# Designing an antibody against a MarR family transcriptional regulator

Target, a MarR family transcriptional regulator: MNNETVSAEPQDGRDPFDDTLHRVLRLANHLNAPFATYLAHGYDISINEFRLLMLIGRHPRCASHELAEITGVNPMSISRAVAALQKHGRVTAARDPANKKRKPLVLTPEGERLYHAMRPQVDKVATYLVSRLGAEEVETLNRYLDVLVDTLQATDEEGQSLFLSFTRPE

Starting antibody Fv, numbered sequentially along each chain: VH: EVQLLESGGGLVQPGGSLRLSCAVSGIRFRYYPMNWVRQAPGKGLEWIGIIEIFGSAEYATWAKGRFTISRDNSKNTVYLQMNSLRAEDTAVYYCARTGYYGSSFNQIDLWGQGTLVTVSS VL: DIQMTQSPSSVSASVGDRVTITCQSSPSLNISYVSWYQQKPGKAPKLLIYETSKLASGVPSRFSGSGSGTDFTLTISSLQPEDFATYYCGGYDAMEGYFTFGGGTKVEIK

Backbone model:
Amino acid sequence: MNNETVSAEPQDGRDPFDDTLHRVLRLANHLNAPFATYLAHGYDISINEFRLLMLIGRHPRCASHELAEITGVNPMSISRAVAALQKHGRVTAARDPANKKRKPLVLTPEGERLYHAMRPQVDKVATYLVSRLGAEEVETLNRYLDVLVDTLQATDEEGQSLFLSFTRPE
Amino acid sequence: EVQLLESGGGLVQPGGSLRLSCAVSGIRFRYYPMNWVRQAPGKGLEWIGIIEIFGSAEYATWAKGRFTISRDNSKNTVYLQMNSLRAEDTAVYYCARTGYYGSSFNQIDLWGQGTLVTVSS
Amino acid sequence: DIQMTQSPSSVSASVGDRVTITCQSSPSLNISYVSWYQQKPGKAPKLLIYETSKLASGVPSRFSGSGSGTDFTLTISSLQPEDFATYYCGGYDAMEGYFTFGGGTKVEIK
């Protein structure tokens, strides 16, 4: 969202890459609002709890920090959502005999019930989102989105974010 | 266009070691857990283990300690390291993808062609 | 390791017959949903059914799955020549981190 330096560019060119950034952000905003309303009224679950419930269902036995890496969401928000899901009896920790400090997360029977109750509606939203695209177009779009995510996650040899280094204010 | 291709199978003596590779193409490898499954001649399917996208792995009880699954997302490759091999480890070894989102199930939706490992003197 | 109990171990049937295969999980395993796989000789398995009852992409509607608790069923409503194969159920217990197949059911012509 921070495009501080764009205004300094030469006047003859417009930056088509700035259009991509704004398009991604607009898409995310339009998607979130009706989804959050549906979840709150239909299933008594916050959108953060919902996102984690769905993610734990897809990736059972991941720890909280691994889920934070998958989503790109800050670890404190992940921890709070996990705690809420545990408090409501939807998620629990399994054992990891190989690393007793690691707490793999799984859905409880109630969590599984909610997951399967909500997933048909999630599938409808996902299907509608791409309904005006052909199968090959959807595949290509997903590949491009993966490249963008990879670019944001890229690090130098010391493990420092290239995105943050490149975009650091001077 | 999505392909899983196992390699590294062959003849090995009892007590030996072998590393199988599975090259993955045409998919977003880093988003999928990967499984190893084996099938002895004339027998049923036997799950060996799964590796999650960040490298945590789970194993069948019989495989734990002798078999190790690893992945290299930069090479789109998953590996099976097999140690202390025995005649009963003779099998076709498949790599396989855990499919699509939204399930607590380990749904194995895409399979490689398999690679034969023969353990004999 | 514990397998799901799959029956029958084989069935002989004619084209057009209804074939039913059952799979039962141990009560000690938390397997709420199963998947079904088809394997032809010399070939890798192929997913037919996921989440107990949902058809995988490209699978003909003559295949159906059902079940709950510990008892699960695969049904082929009208057997076709290309359906001769061995069928496996599979289930995952997320609490234990363990996946297991049934022993298989071989479907033979005649």

All structures and binding outcomes here were predicted, not measured.

## 1. Heavy-chain F105Y, light-chain A94R

Replacing heavy-chain F to Y at position 105 and light-chain A to R at position 94 was predicted to be roughly neutral. Y105 gained a hydrogen bond to target H116, while R94 exchanged packing on target V106 for P60 and a salt bridge to E112. Lost contacts, including those of heavy-chain P33 and E52 with target H59, may have offset these gains. The starting design remained the baseline.

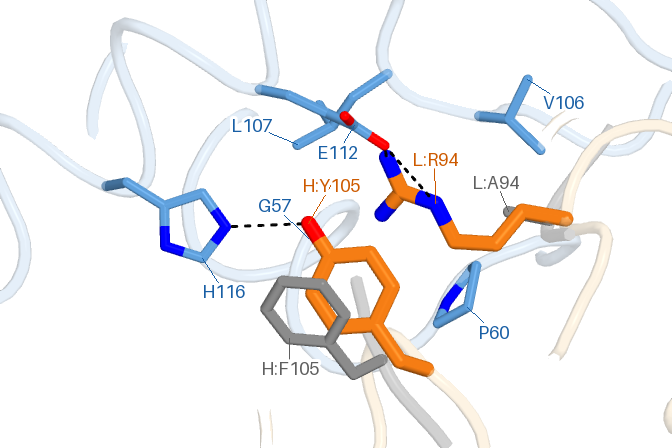
Light-chain A94R and heavy-chain F105Y near target P60, E112 and H116, with old side chains gray, new ones orange and target residues blue. The close-ups each come from a single predicted structure, whose polar contacts are dashed; the text goes by what most predictions agree on, which may be fewer bonds.

## 2. Heavy-chain S103V, light-chain S32I and A94F

With heavy-chain S to V at position 103, light-chain S to I at 32 and light-chain A to F at 94, the antibody was expected to bind far less avidly. No reliable pose emerged to explain why. All three enlarged small residues, so crowding was one possibility.

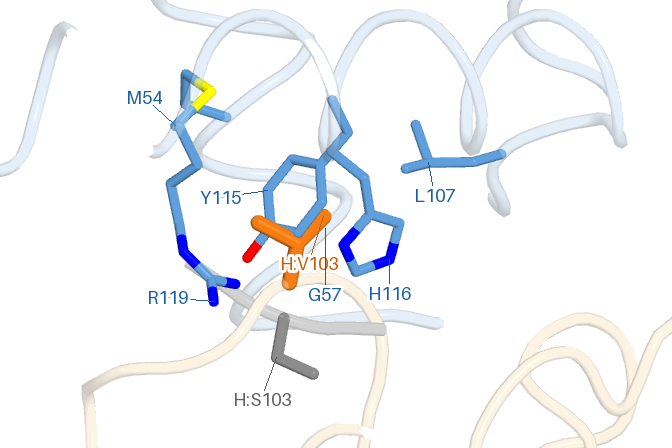
Heavy-chain S103V, overlaid on the baseline pose, near target Y115, H116 and R119.

## 3. Heavy-chain S103N, light-chain S32Y

Against the baseline, heavy-chain S to N at position 103 with light-chain S to Y at 32 gave a looser predicted hold. N103 only grazed target R119, while Y32 made a new contact with target H116. Contacts around target H59 and P60 rearranged, without clearly explaining the decline.

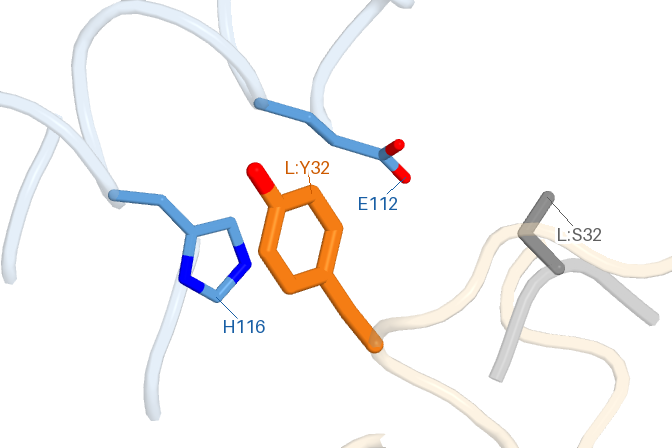
Light-chain S32Y near target E112 and H116, with the old binder overlaid on the new pose.

## 4. Heavy-chain F54W and S56D, light-chain E51D

The computed verdict on heavy-chain F to W at position 54, heavy-chain S to D at 56 and light-chain E to D at 51 was strongly unfavorable. The pose was uncertain, but all three sites had made contacts: F54 with target E66, E69 and I70, S56 with R102, and E51 with R119. Shortening E51 might have strained its salt bridge.

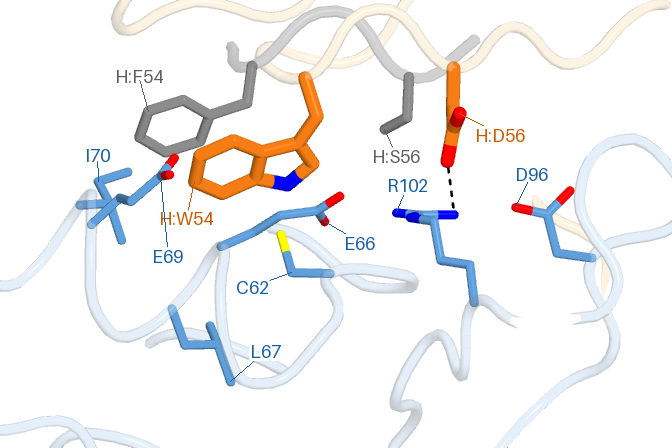
Heavy-chain F54W and S56D near target E66, E69, I70 and R102.

## 5. Heavy-chain I53V, Y100L and Y101D

With heavy-chain I to V at position 53, Y to L at 100 and Y to D at 101, modelling suggested less avid binding. The shorter V53 lost contact with target I70, and D101 found no steady partner. L100 packed against target H59, but heavy-chain P33 and E52 released it. Reduced hydrophobic contact may have contributed.

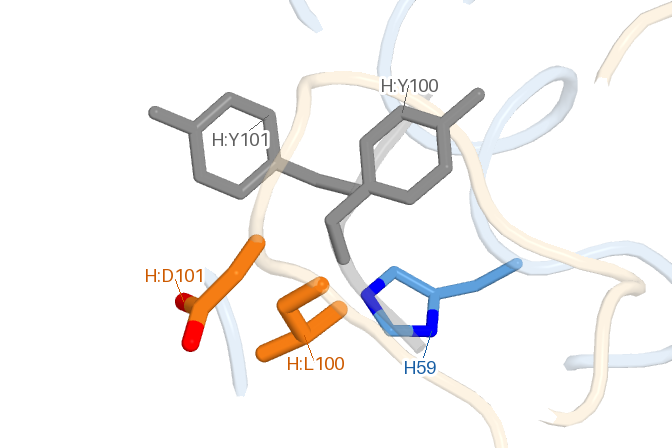
Heavy-chain Y101D and Y100L near target H59, with the old binder overlaid on the new pose.

## 6. Heavy-chain E52T and I53Y

Heavy-chain E to T at position 52 with I to Y at 53 left the predicted hold about level with the baseline, which stayed. Y53 preserved the packing against target I70. T52 lost the hydrogen bond to target H59, suggesting that this bond was dispensable.

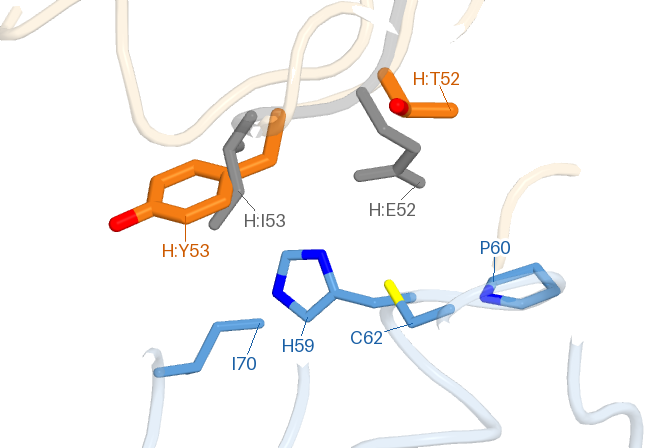
Heavy-chain I53Y and E52T near target H59 and I70.

## 7. Heavy-chain Y101G, light-chain A94Y

Heavy-chain Y to G at position 101 with light-chain A to Y at 94 was evaluated, and the prediction was strongly unfavorable. Y101 had brushed target R58, and A94 had bonded to target R61 through its backbone. Glycine could have loosened CDR-H3, or tyrosine crowded CDR-L3, but no dependable pose distinguished these possibilities.

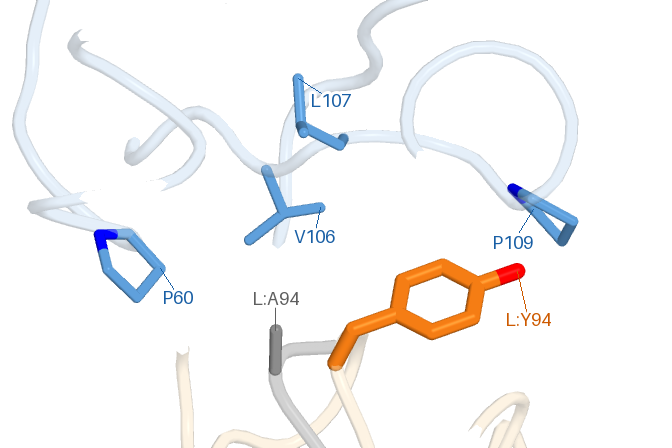
Light-chain A94Y near target P60 and V106.

## 8. Light-chain Y33F and A94R

With light-chain Y to F at position 33 and A to R at 94, the antibody was expected to bind far less avidly. Yet F33 gained packing on target H116, and R94 again paired with target E112. Because R94 had been tolerated in variant 1, suspicion fell on the missing tyrosine hydroxyl, although heavy-chain Y105 might have compensated there.

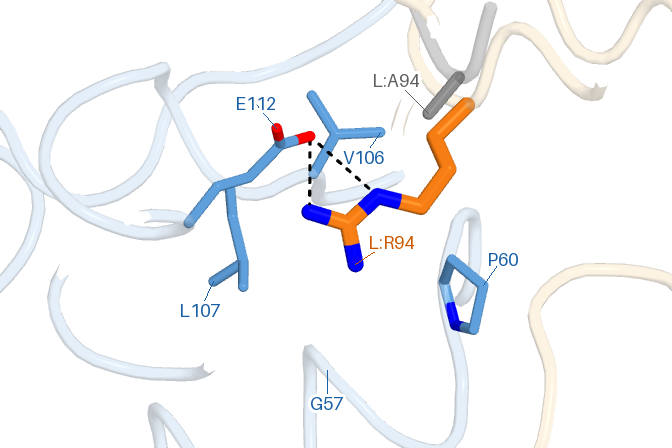
Light-chain A94R near target P60, V106 and E112.

## 9. Heavy-chain S104E, light-chain Y33D and E51D

The variant with heavy-chain S to E at position 104, light-chain Y to D at 33 and light-chain E to D at 51 had a far looser predicted hold. Its pose was unresolved. Adding acids near target E112 might have caused repulsion, and the partner of target R119 was again shortened.

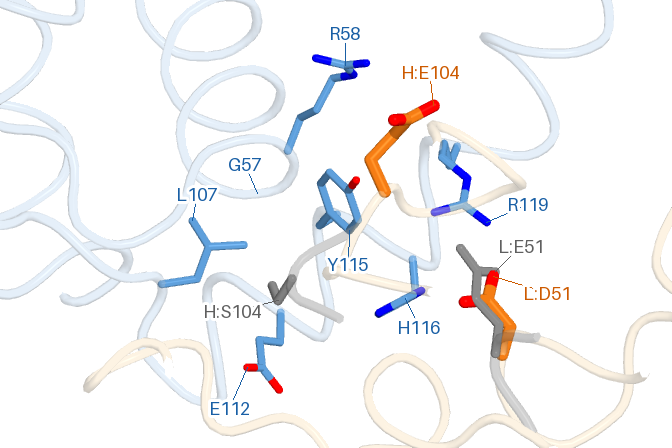
Heavy-chain S104E and light-chain E51D, overlaid on the baseline pose, near target G57, E112 and R119.

## 10. Heavy-chain F54M, light-chain Y33D

Heavy-chain F to M at position 54 with light-chain Y to D at 33 drew a strongly unfavorable prediction. Flexible methionine might have covered target E66, E69 and I70 less well than a flat ring. However, Y33D had also appeared in variant 9, and no trustworthy pose separated their effects.

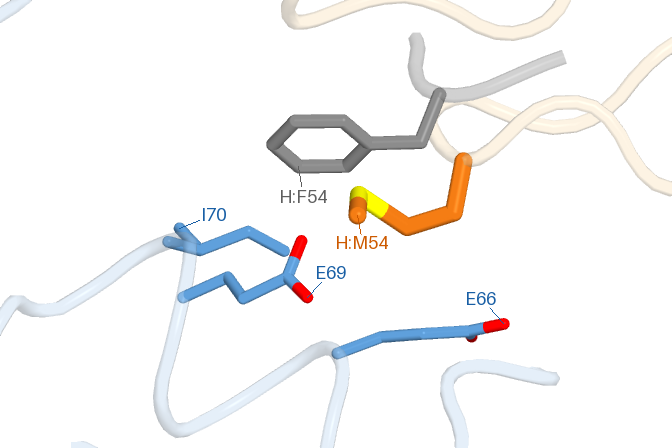
Heavy-chain F54M near target E66, E69 and I70.

## 11. Heavy-chain I53M, F54W and E58M

With heavy-chain I to M at position 53, F to W at 54 and E to M at 58, the antibody was expected to bind much as before, so the baseline stayed. In a shifted pose, W54 kept its packing and hydrogen-bonded to target E69, while M53 only grazed target I70. M58 lost the salt bridge to target R61, but heavy-chain E52 took it over, perhaps compensating.

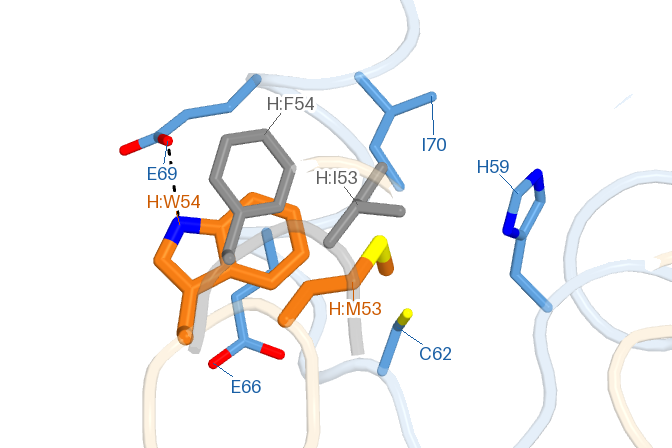
Heavy-chain F54W and I53M near target E66, E69 and I70.

## 12. Heavy-chain G26R, light-chain Y33L and G97A

Heavy-chain G to R at position 26, light-chain Y to L at 33 and light-chain G to A at 97 gave a far looser predicted hold. The original residues had made little target contact, and no credible pose emerged. Losing glycines might have distorted the loops, though light-chain Y33 was again a suspect.

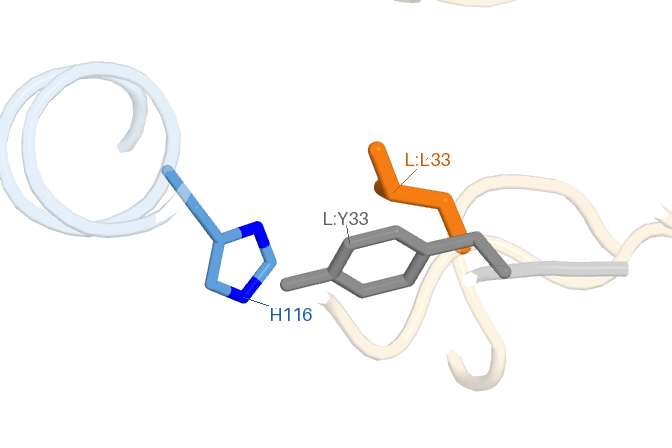
Light-chain Y33L near target H116.

## 13. Heavy-chain E52D, Y100K and S104N

The computed verdict on heavy-chain E to D at position 52, Y to K at 100 and S to N at 104 was favorable. D52 gave up target H59, and K100, like the tyrosine, only brushed target R58. N104 formed a backbone-to-backbone hydrogen bond with target G57, and heavy-chain F105 settled against target P60, suggesting a better-seated CDR-H3. All three replacements entered the new baseline.

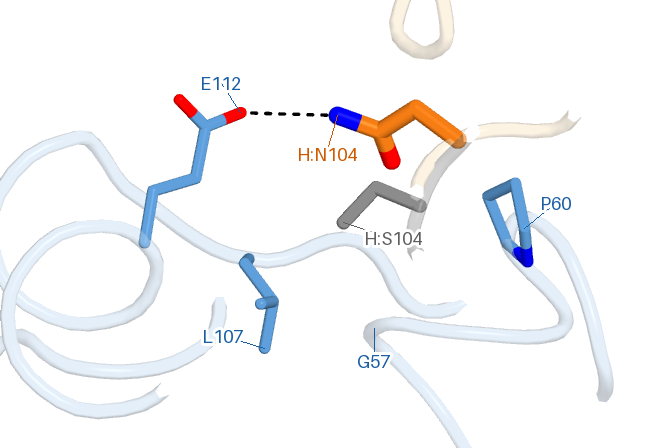
Heavy-chain S104N near target G57 and P60.

## 14. Heavy-chain S56N and K100D

With heavy-chain S to N at position 56 and K to D at 100, the antibody was predicted to bind more avidly than the new baseline. S56 had by then only grazed target E66 and R102; the longer N56 hydrogen-bonded to the former and packed against the latter. Heavy-chain D52 also gained a salt bridge to target R102. D100 made no steady contact, though removing a positive charge near target R58 may have helped. Both replacements were kept.

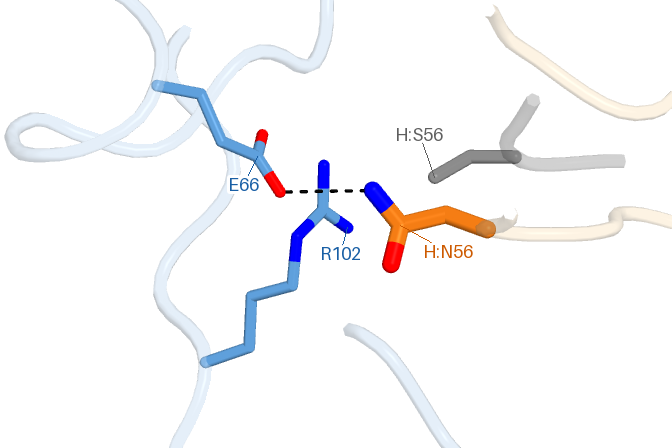
Heavy-chain S56N near target E66 and R102.

## What this target wants from a binder

Variant 14 was the best design, predicted to bind far better than the start, with heavy-chain E52D, S56N, Y100D and S104N.

Final sequence: VH: EVQLLESGGGLVQPGGSLRLSCAVSGIRFRYYPMNWVRQAPGKGLEWIGIIDIFGNAEYATWAKGRFTISRDNSKNTVYLQMNSLRAEDTAVYYCARTGDYGSNFNQIDLWGQGTLVTVSS VL: DIQMTQSPSSVSASVGDRVTITCQSSPSLNISYVSWYQQKPGKAPKLLIYETSKLASGVPSRFSGSGSGTDFTLTISSLQPEDFATYYCGGYDAMEGYFTFGGGTKVEIK

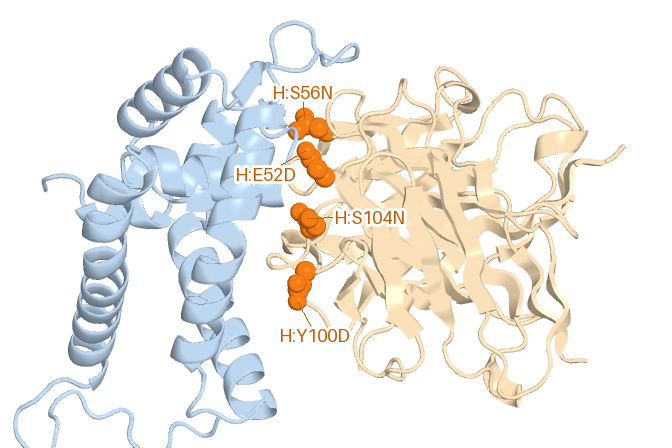
The final complex, with the target pale blue, the binder pale orange and side chains differing from the start as orange spheres.

The predictions favored complementary charges: heavy-chain R28 and R30 facing target D150, heavy-chain D52 and E58 facing target R102 and R61, and light-chain E51 and K54 facing target R119 and D123. Neutral polar heavy-chain N56 suited the oppositely charged target pair E66 and R102.

Aromatic rings supplied much of the packing: heavy-chain Y31 on target D146 and D150, F54 on E66, E69 and I70, Y101 on H59 and I70, and F105, alongside light-chain Y92, on P60. The backbones of CDR-H3 and CDR-L3 hydrogen-bonded to the target's R58, H59 and R61.

The predictions also favored keeping light-chain S32 and Y33, which finally hydrogen-bonded to target E112 and H116. Replacing light-chain Y33, shortening light-chain E51 or placing an aromatic at light-chain 94 always accompanied large predicted losses. These looked worth avoiding, although none was tested alone.